Side-chain swaps in a minibinder for carbon monoxide dehydrogenase subunit G

A phenylalanine projects from a helix of carbon monoxide dehydrogenase subunit G, amid leucine, isoleucine and methionine side chains. This greasy patch and the strands beside it formed the site for a three-helix, 72-residue minibinder. All structures and outcomes here were computed, so each verdict rests on a prediction rather than an assay.

Target: MEHTTTLTQHVNASPEKVWAVISDIPGSAGTLSGIESIQMLSEGPYGEGTRWKETRTMMGKQETVEMWVSQTDPPRSTTVKALQGGADYTTRFTLNDRDGGTDLTLTFGAEMINPSLISKVGMALFGKIGMSMTRKALSKDLAEIAAKAESL

Starting binder: SEEKIKRLFELIDRLNKLAEKLEKADPKKDEKILKEMKKVFDEVEELKKSFGPGWDPFFEAFEITARMPLAR

The predicted pose of the binder on its target:
Amino acid sequence: MEHTTTLTQHVNASPEKVWAVISDIPGSAGTLSGIESIQMLSEGPYGEGTRWKETRTMMGKQETVEMWVSQTDPPRSTTVKALQGGADYTTRFTLNDRDGGTDLTLTFGAEMINPSLISKVGMALFGKIGMSMTRKALSKDLAEIAAKAESL
Amino acid sequence: SEEKIKRLFELIDRLNKLAEKLEKADPKKDEKILKEMKKVFDEVEELKKSFGPGWDPFFEAFEITARMPLAR
Repeated sequence: MEHTTTLTQHVNASPEKVWAVISDIPGSAGTLSGIESIQMLSEGPYGEGTRWKETRTMMGKQETVEMWVSQTDPPRSTTVKALQGGADYTTRFTLNDRDGGTDLTLTFGAEMINPSLISKVGMALFGKIGMSMTRKALSKDLAEIAAKAESL
Repeated sequence: SEEKIKRLFELIDRLNKLAEKLEKADPKKDEKILKEMKKVFDEVEELKKSFGPGWDPFFEAFEITARMPLAR
């Protein structure tokens, strides 16, 4: 069973400025209020294979998730993957020029890998709870990315 | 017992109703709704302590799907 959501945020800044914000993984702890900490696991500039651990608090519980860049096409698109608790998570950013600024689109998806019967029942019972909270957290992230890019 | 199972599913139902409100509500109400959801999550966590390890797969599924981690 798969859950997906798509959000678009208009940013009054060029795609290059927006890209600078989203690709600055170490700086994201200061940009995104939902992130408690970032631990880089790779060296070098942002690119395919860039890998980090990201810590957030979700409904009173702290979670640390390992993430990596699986595909990237600066400054137009990038895909981040994570594997946590038997589920694949994929986030794709797409940056499109609009009126001298950028339409920043985020697509987030979660898919269970070889789920047990209990896990399938869990997704059926709880999946909307998680997705609705995640959608709000991601919307807040997009607004903060926009604000940062516009300040550059 | 049957009482704790009934309570667990009442809490899950409450969370689903709050999630629906979150999707439909004015964004200005998001903080209030999320606070209510947190209270219910806290209650589920406390109730979980009364369940034996045979329920661990159920509660793990709850953690993965209801607290869905962010990736970006």

Each variant was made from, and compared with, the best design so far, called the template. Swaps always refer to the binder, and residues of the target are marked as such.

1. Once Arg67Met was introduced, the design became a tighter binder in the prediction. In the third helix, Arg67 had hydrogen-bonded to the backbone of target Met58 and Met59, but it also held its positive charge close to target Lys61. The uncharged methionine lay against target Glu63 and Gln84 instead, and relief of that repulsion may have outweighed the lost bonds. Elsewhere, binder Glu23 gained a salt bridge to target Arg135. This variant became the template.

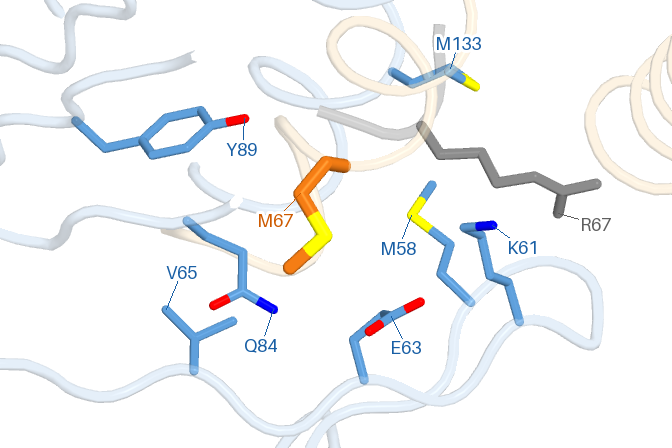
Arg67Met near target Met58, Lys61, Glu63 and Gln84, with the old side chain in gray, the new one in orange and target residues in blue. Dashes in these pictures mark polar contacts in a single prediction; only those that persist from model to model count as bonds in the text.

2. Leu34Ile/Phe41Leu, compared with the template, was predicted to reduce affinity sharply. Both positions lie in the second helix. Phe41 had spanned target Met59, Ile129 and Met133, whereas leucine reached only Met59, and the swap at 34 gave up target Met58. Thinner coverage of this hydrophobic surface was a likely cause, though the two swaps could not be separated.

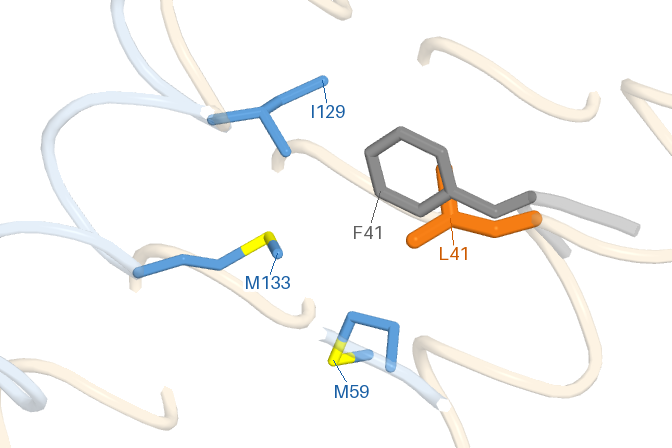
Phe41Leu with target Met59, Ile129 and Met133.

3. Variant Glu23Ser/Phe41Val was classed as strongly affinity-lowering in the model. Its placement on the target was too uncertain for new contacts to be read. Serine lacks the charge with which Glu23, in the first helix, had paired with target Arg135, and valine is much smaller than the ring it replaced. Either change could have contributed.

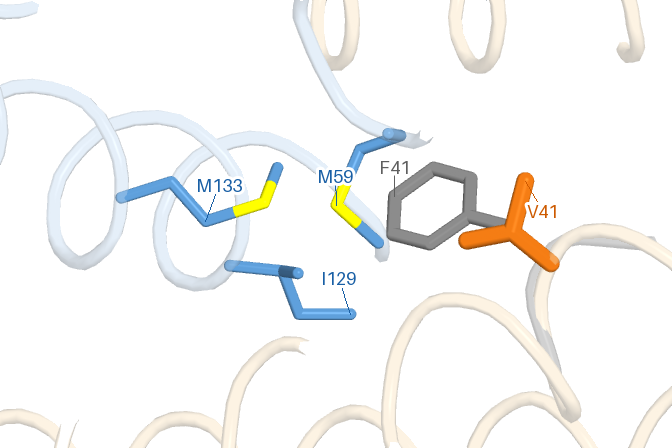
Phe41Val with target Met59, Ile129 and Met133.

4. Binding was modelled for Leu15Val/Ala61Ser, which hurt it badly. Valine kept the first helix's contact with target Ile129, although binder Phe41 lost its own. In the third helix, Ala61 had rested against target Gly122 and Met123; serine left Met123 and hydrogen-bonded to the backbone of target Ser119. Valine's poorer fit to helices, or a hydroxyl in close quarters, may have cost more than that bond returned.

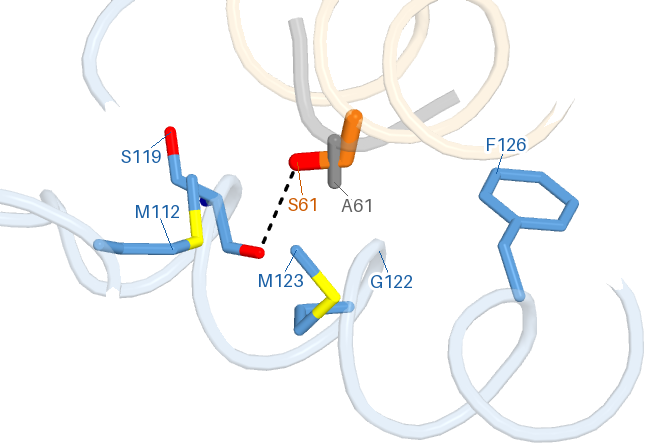
Ala61Ser with target Ser119, Gly122, Met123 and Phe126.

5. When Arg72Glu was put into the binder, predicted affinity fell. The terminal arginine had formed a salt bridge with target Asp141 while lying near the like-charged target Arg56. Glutamate reversed the arrangement, pairing with Arg56 and facing Asp141, and it lost contact with target Ala137. Between these opposite charges, the longer, positive side chain appeared to fit better.

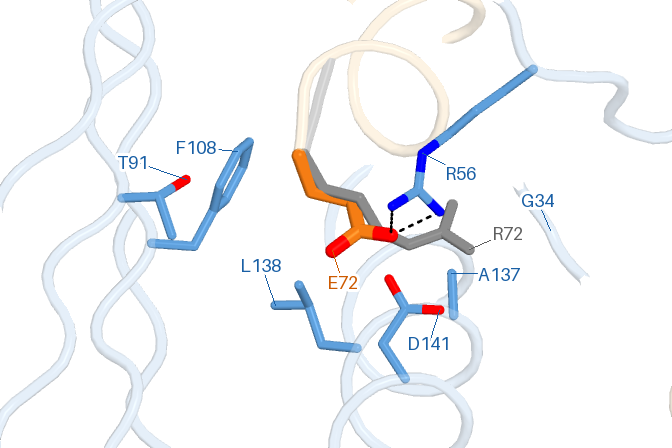
Arg72Glu with target Arg56, Phe108, Ala137, Leu138 and Asp141.

6. With Phe9Ala/Ala25Leu introduced, the design was expected to be a much weaker binder. Phe9, in the first helix, had covered target Leu125, while alanine made no lasting contact. Ala25, in the loop after that helix, had formed a backbone hydrogen bond with target Lys136, which leucine merely grazed. The pair apparently loosened the hold at both ends of the helix.

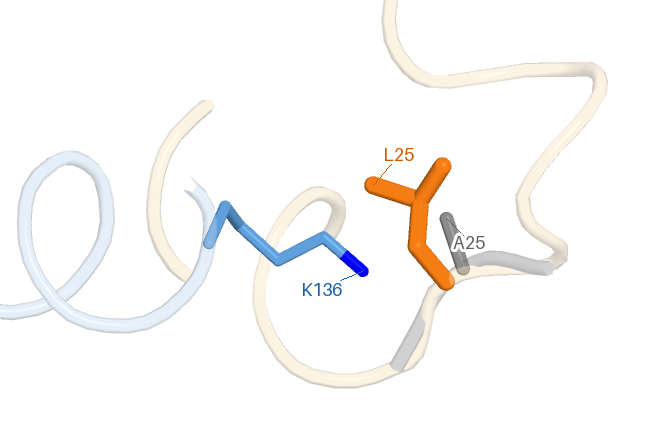
Ala25Leu beside target Lys136.

7. Leu15Tyr/Lys38Ile was predicted to reduce affinity greatly relative to the template. Leu15 had lain against target Ile129, and Lys38, in the second helix, against target Met59. The variant could not be positioned reliably, so contacts offered no explanation. Crowding by the larger tyrosine was one possibility.

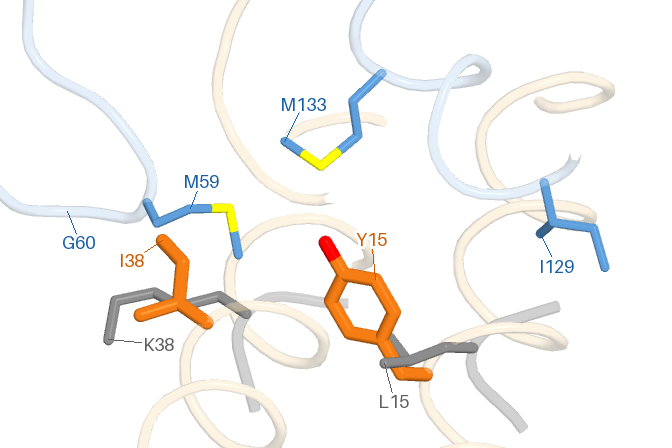
Leu15Tyr/Lys38Ile with target Met59, Gly60, Ile129 and Met133.

8. Variant Ile64Tyr/Thr65Ala was rated affinity-enhancing in the prediction. In the third helix, Ile64 had touched target Gly86, Ala87, Met112 and Met123. Tyrosine extended across the target's strands, hydrogen-bonding to His3 and to the backbone of Ala110 and Glu111. Alanine kept contact with target Phe126 but lost threonine's hydrogen bond to its backbone, while binder Met68 gained target Phe108 and Thr134. A ring with a polar tip plausibly suited the strand surface, although neither swap was tested alone. Both entered the template.

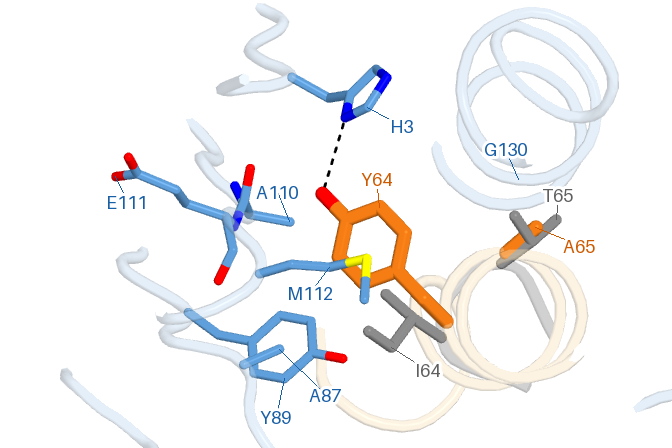
Ile64Tyr/Thr65Ala with target His3, Ala87, Ala110, Glu111, Met112 and Gly130.

9. Binding was computed for Tyr64Ile/Met67Arg, which weakened it. Restoring these starting residues removed the tyrosine's hydrogen bonds and returned a positive charge to the neighborhood of target Lys61. The result agreed with the readings of variants 1 and 8, without showing how much each reversal cost.

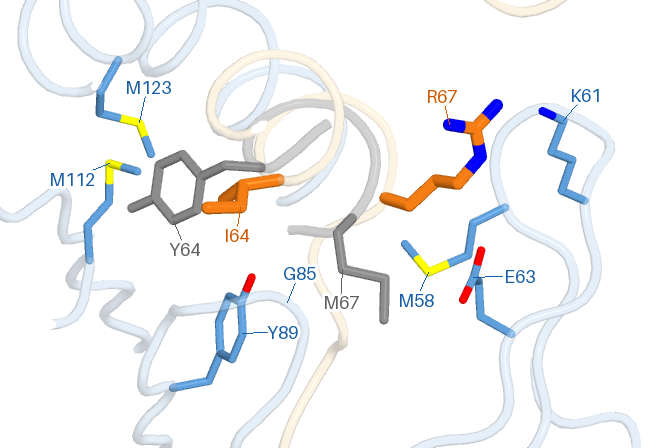
Tyr64Ile/Met67Arg with target Met58, Lys61, Glu63, Met112 and Met123.

10. When Ala71Ile was placed at the end of the third helix, modelled affinity dropped. Alanine had touched target Tyr89, and isoleucine added target Val65 and Gln84, so the local contacts did not explain the decline. The branched side chain may have fitted the helix poorly or nudged the binder, whose distant Glu23 lost its salt bridge.

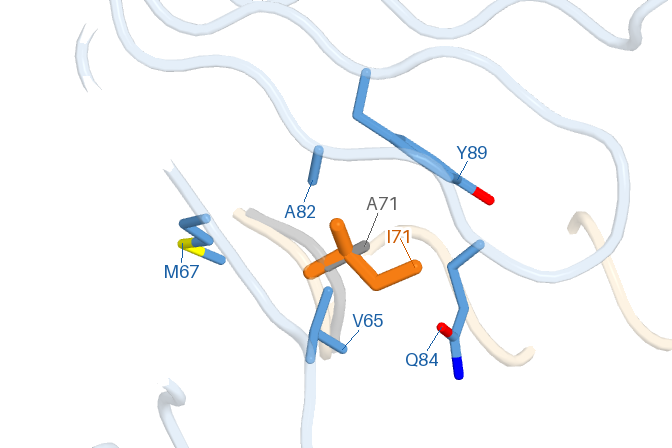
Ala71Ile with target Val65, Gln84 and Tyr89.

11. Once Glu23Lys/Arg72Gln was introduced, the design became a far weaker binder in the model. Lysine lost the hydrogen bond to target Ser132 and carried the same charge as the former partner, target Arg135. Glutamine stayed against target Phe108 and Leu138 but could not form a salt bridge with target Asp141. Losing both charge pairs at once may have been responsible.

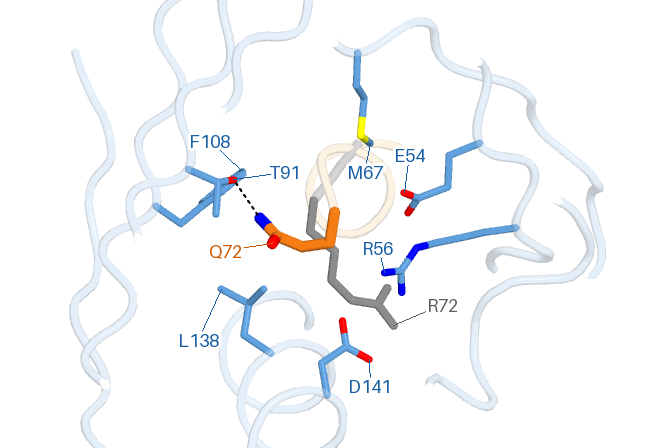
Arg72Gln with target Arg56, Phe108, Leu138 and Asp141.

12. Glu23Asp, compared with the template, was predicted to leave affinity about the same. The shorter acid kept the hydrogen bond to target Ser132 but no longer reached target Arg135, and binder Leu22 gained contact with Ser132. That salt bridge therefore seemed dispensable, as exposed ones often are. The template retained glutamate.

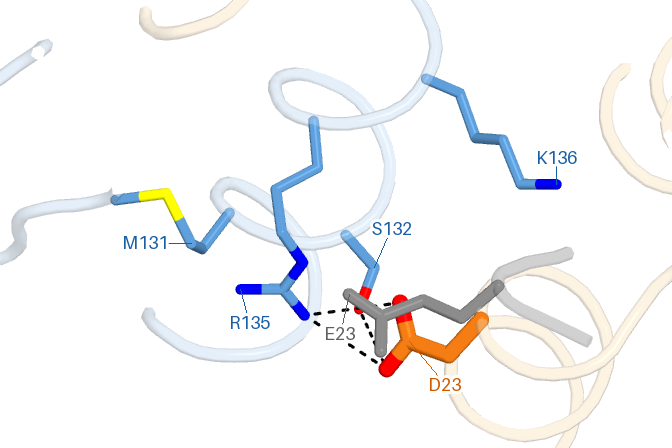
Glu23Asp with target Ser132, Arg135 and Lys136.

13. Variant Met67Ser/Arg72Asp was computed to be strongly affinity-lowering. Serine exchanged methionine's packing for a hydrogen bond to target Glu63. Aspartate, like glutamate before it, paired with target Arg56 and lay near the like-charged target Asp141, but it also abandoned target Phe108 and Leu138. The new polar links apparently could not replace the surface covered by the longer side chains.

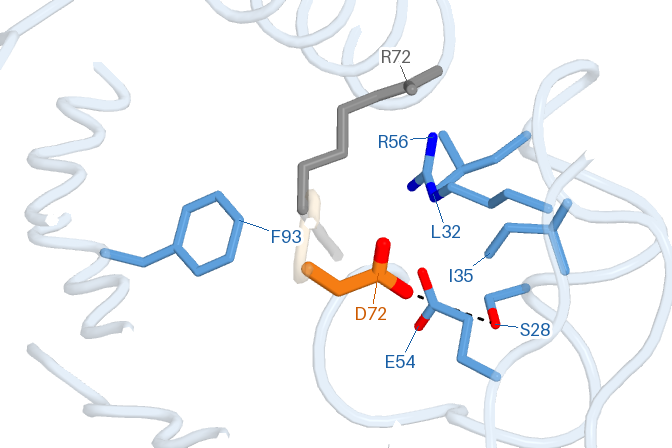
Arg72Asp with target Leu32, Glu54, Arg56 and Phe93, the old binder laid onto the new pose.

14. Binding was modelled for Pro57Met, which hurt it. Near the start of the third helix, proline had touched target Ile118 and formed a backbone hydrogen bond with target Ser119. Methionine kept only Ile118, and the binder shifted, drawing its Phe9 and Ile12 away from target Leu125. Proline's rigidity may have helped set the angle at which the binder docked.

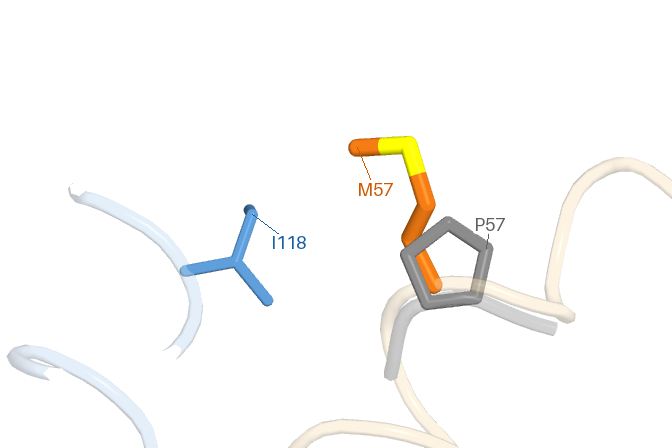
Pro57Met beside target Ile118, the old binder laid onto the new pose.

15. When Ala61Met/Arg72Tyr was put into the binder, predicted affinity fell steeply. Methionine reached target Ile118 and Phe126 while leaving Met123. Tyrosine lay against target Leu32, Phe93 and Ile145, with no salt bridge to Asp141, and binder residues 23 and 25 lost their polar contacts. Added bulk at 61 or the relocated terminus may have disturbed the wider fit.

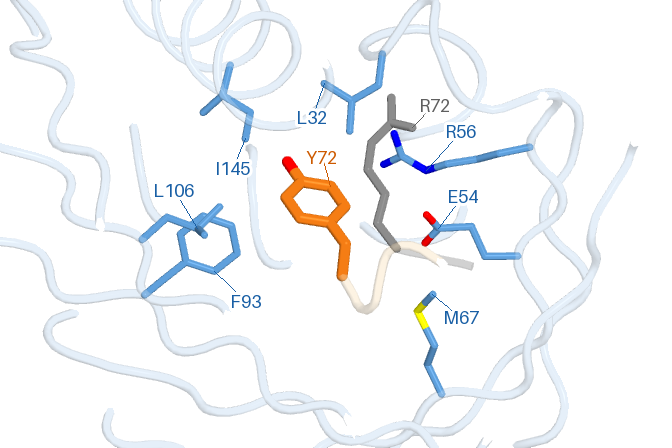
Arg72Tyr with target Leu32, Phe93 and Ile145, the old binder laid onto the new pose.

16. With Glu23Asp/Ala61Gly introduced, the design was expected to be a tighter binder. Aspartate again kept the bond to target Ser132. Glycine only brushed the target around Gly122 and Met123, while binder Phe58 gained target Val121 and binder Leu34 gained target Met133. Because Glu23Asp alone had changed little, glycine was the likelier source of the gain, perhaps by letting the helices settle closer. The serine and methionine variants at 61 were consistent with a shortage of room. Both swaps joined the template.

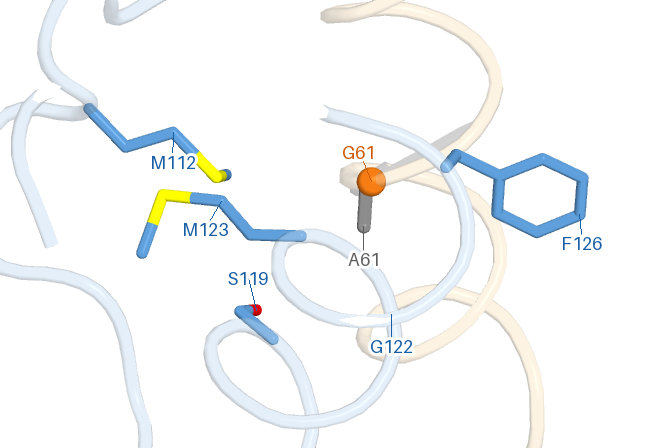
Ala61Gly with target Met112, Gly122, Met123 and Phe126.

17. Phe62Tyr was predicted to preserve roughly the template's affinity. Either ring at this third-helix position lay against target Phe126, and the added hydroxyl found no partner on the target. Binder Asn16 gained a hydrogen bond to the backbone of target Leu125, without evident benefit. Phenylalanine was retained.

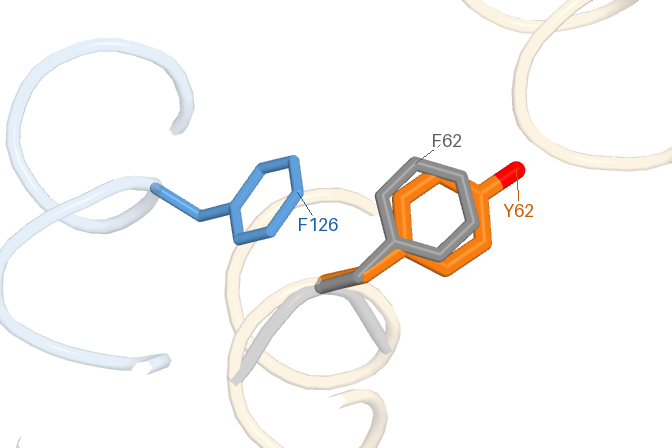
Phe62Tyr beside target Phe126.

The best design was variant 16, carrying Glu23Asp/Ala61Gly/Ile64Tyr/Thr65Ala/Arg67Met. Its interface was modelled with confidence, and it was predicted to bind far better than the starting design.

Final binder: SEEKIKRLFELIDRLNKLAEKLDKADPKKDEKILKEMKKVFDEVEELKKSFGPGWDPFFEGFEYAAMMPLAR

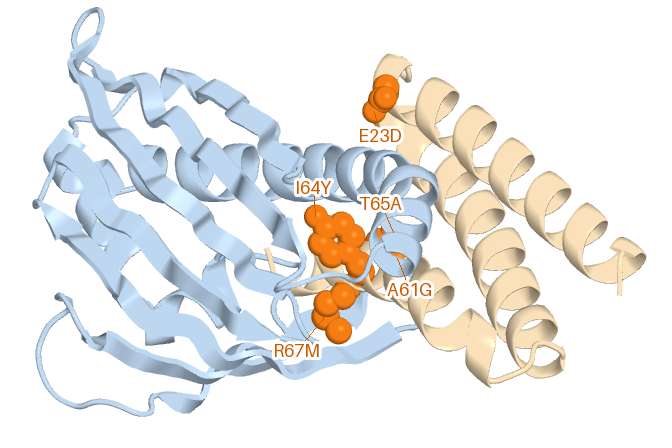
The final complex, with the target in pale blue, the binder in pale orange and the side chains that differ from the start as orange spheres.

The predictions favored broad hydrophobic coverage of target Leu125, Phe126, Ile129, Met133 and Met59, supplied by binder Phe9, Ile12, Leu15, Leu34, Phe41, Phe58 and Phe62. Along the third helix they favored proline at 57, glycine at 61, tyrosine at 64 paired with alanine at 65, and methionine at 67. Binder Met68 and Leu70 also carried extensive contacts, but were never varied. The terminus did best with alanine at 71 and an arginine at 72 reaching target Asp141, while either acid served at 23 and either ring at 62.

They disfavored a positive charge beside target Lys61, an acid at 72, isoleucine at 71 and methionine at 57. Smaller side chains at 9 or 41 and larger ones at 61 also appeared best avoided, although that evidence came only from paired swaps.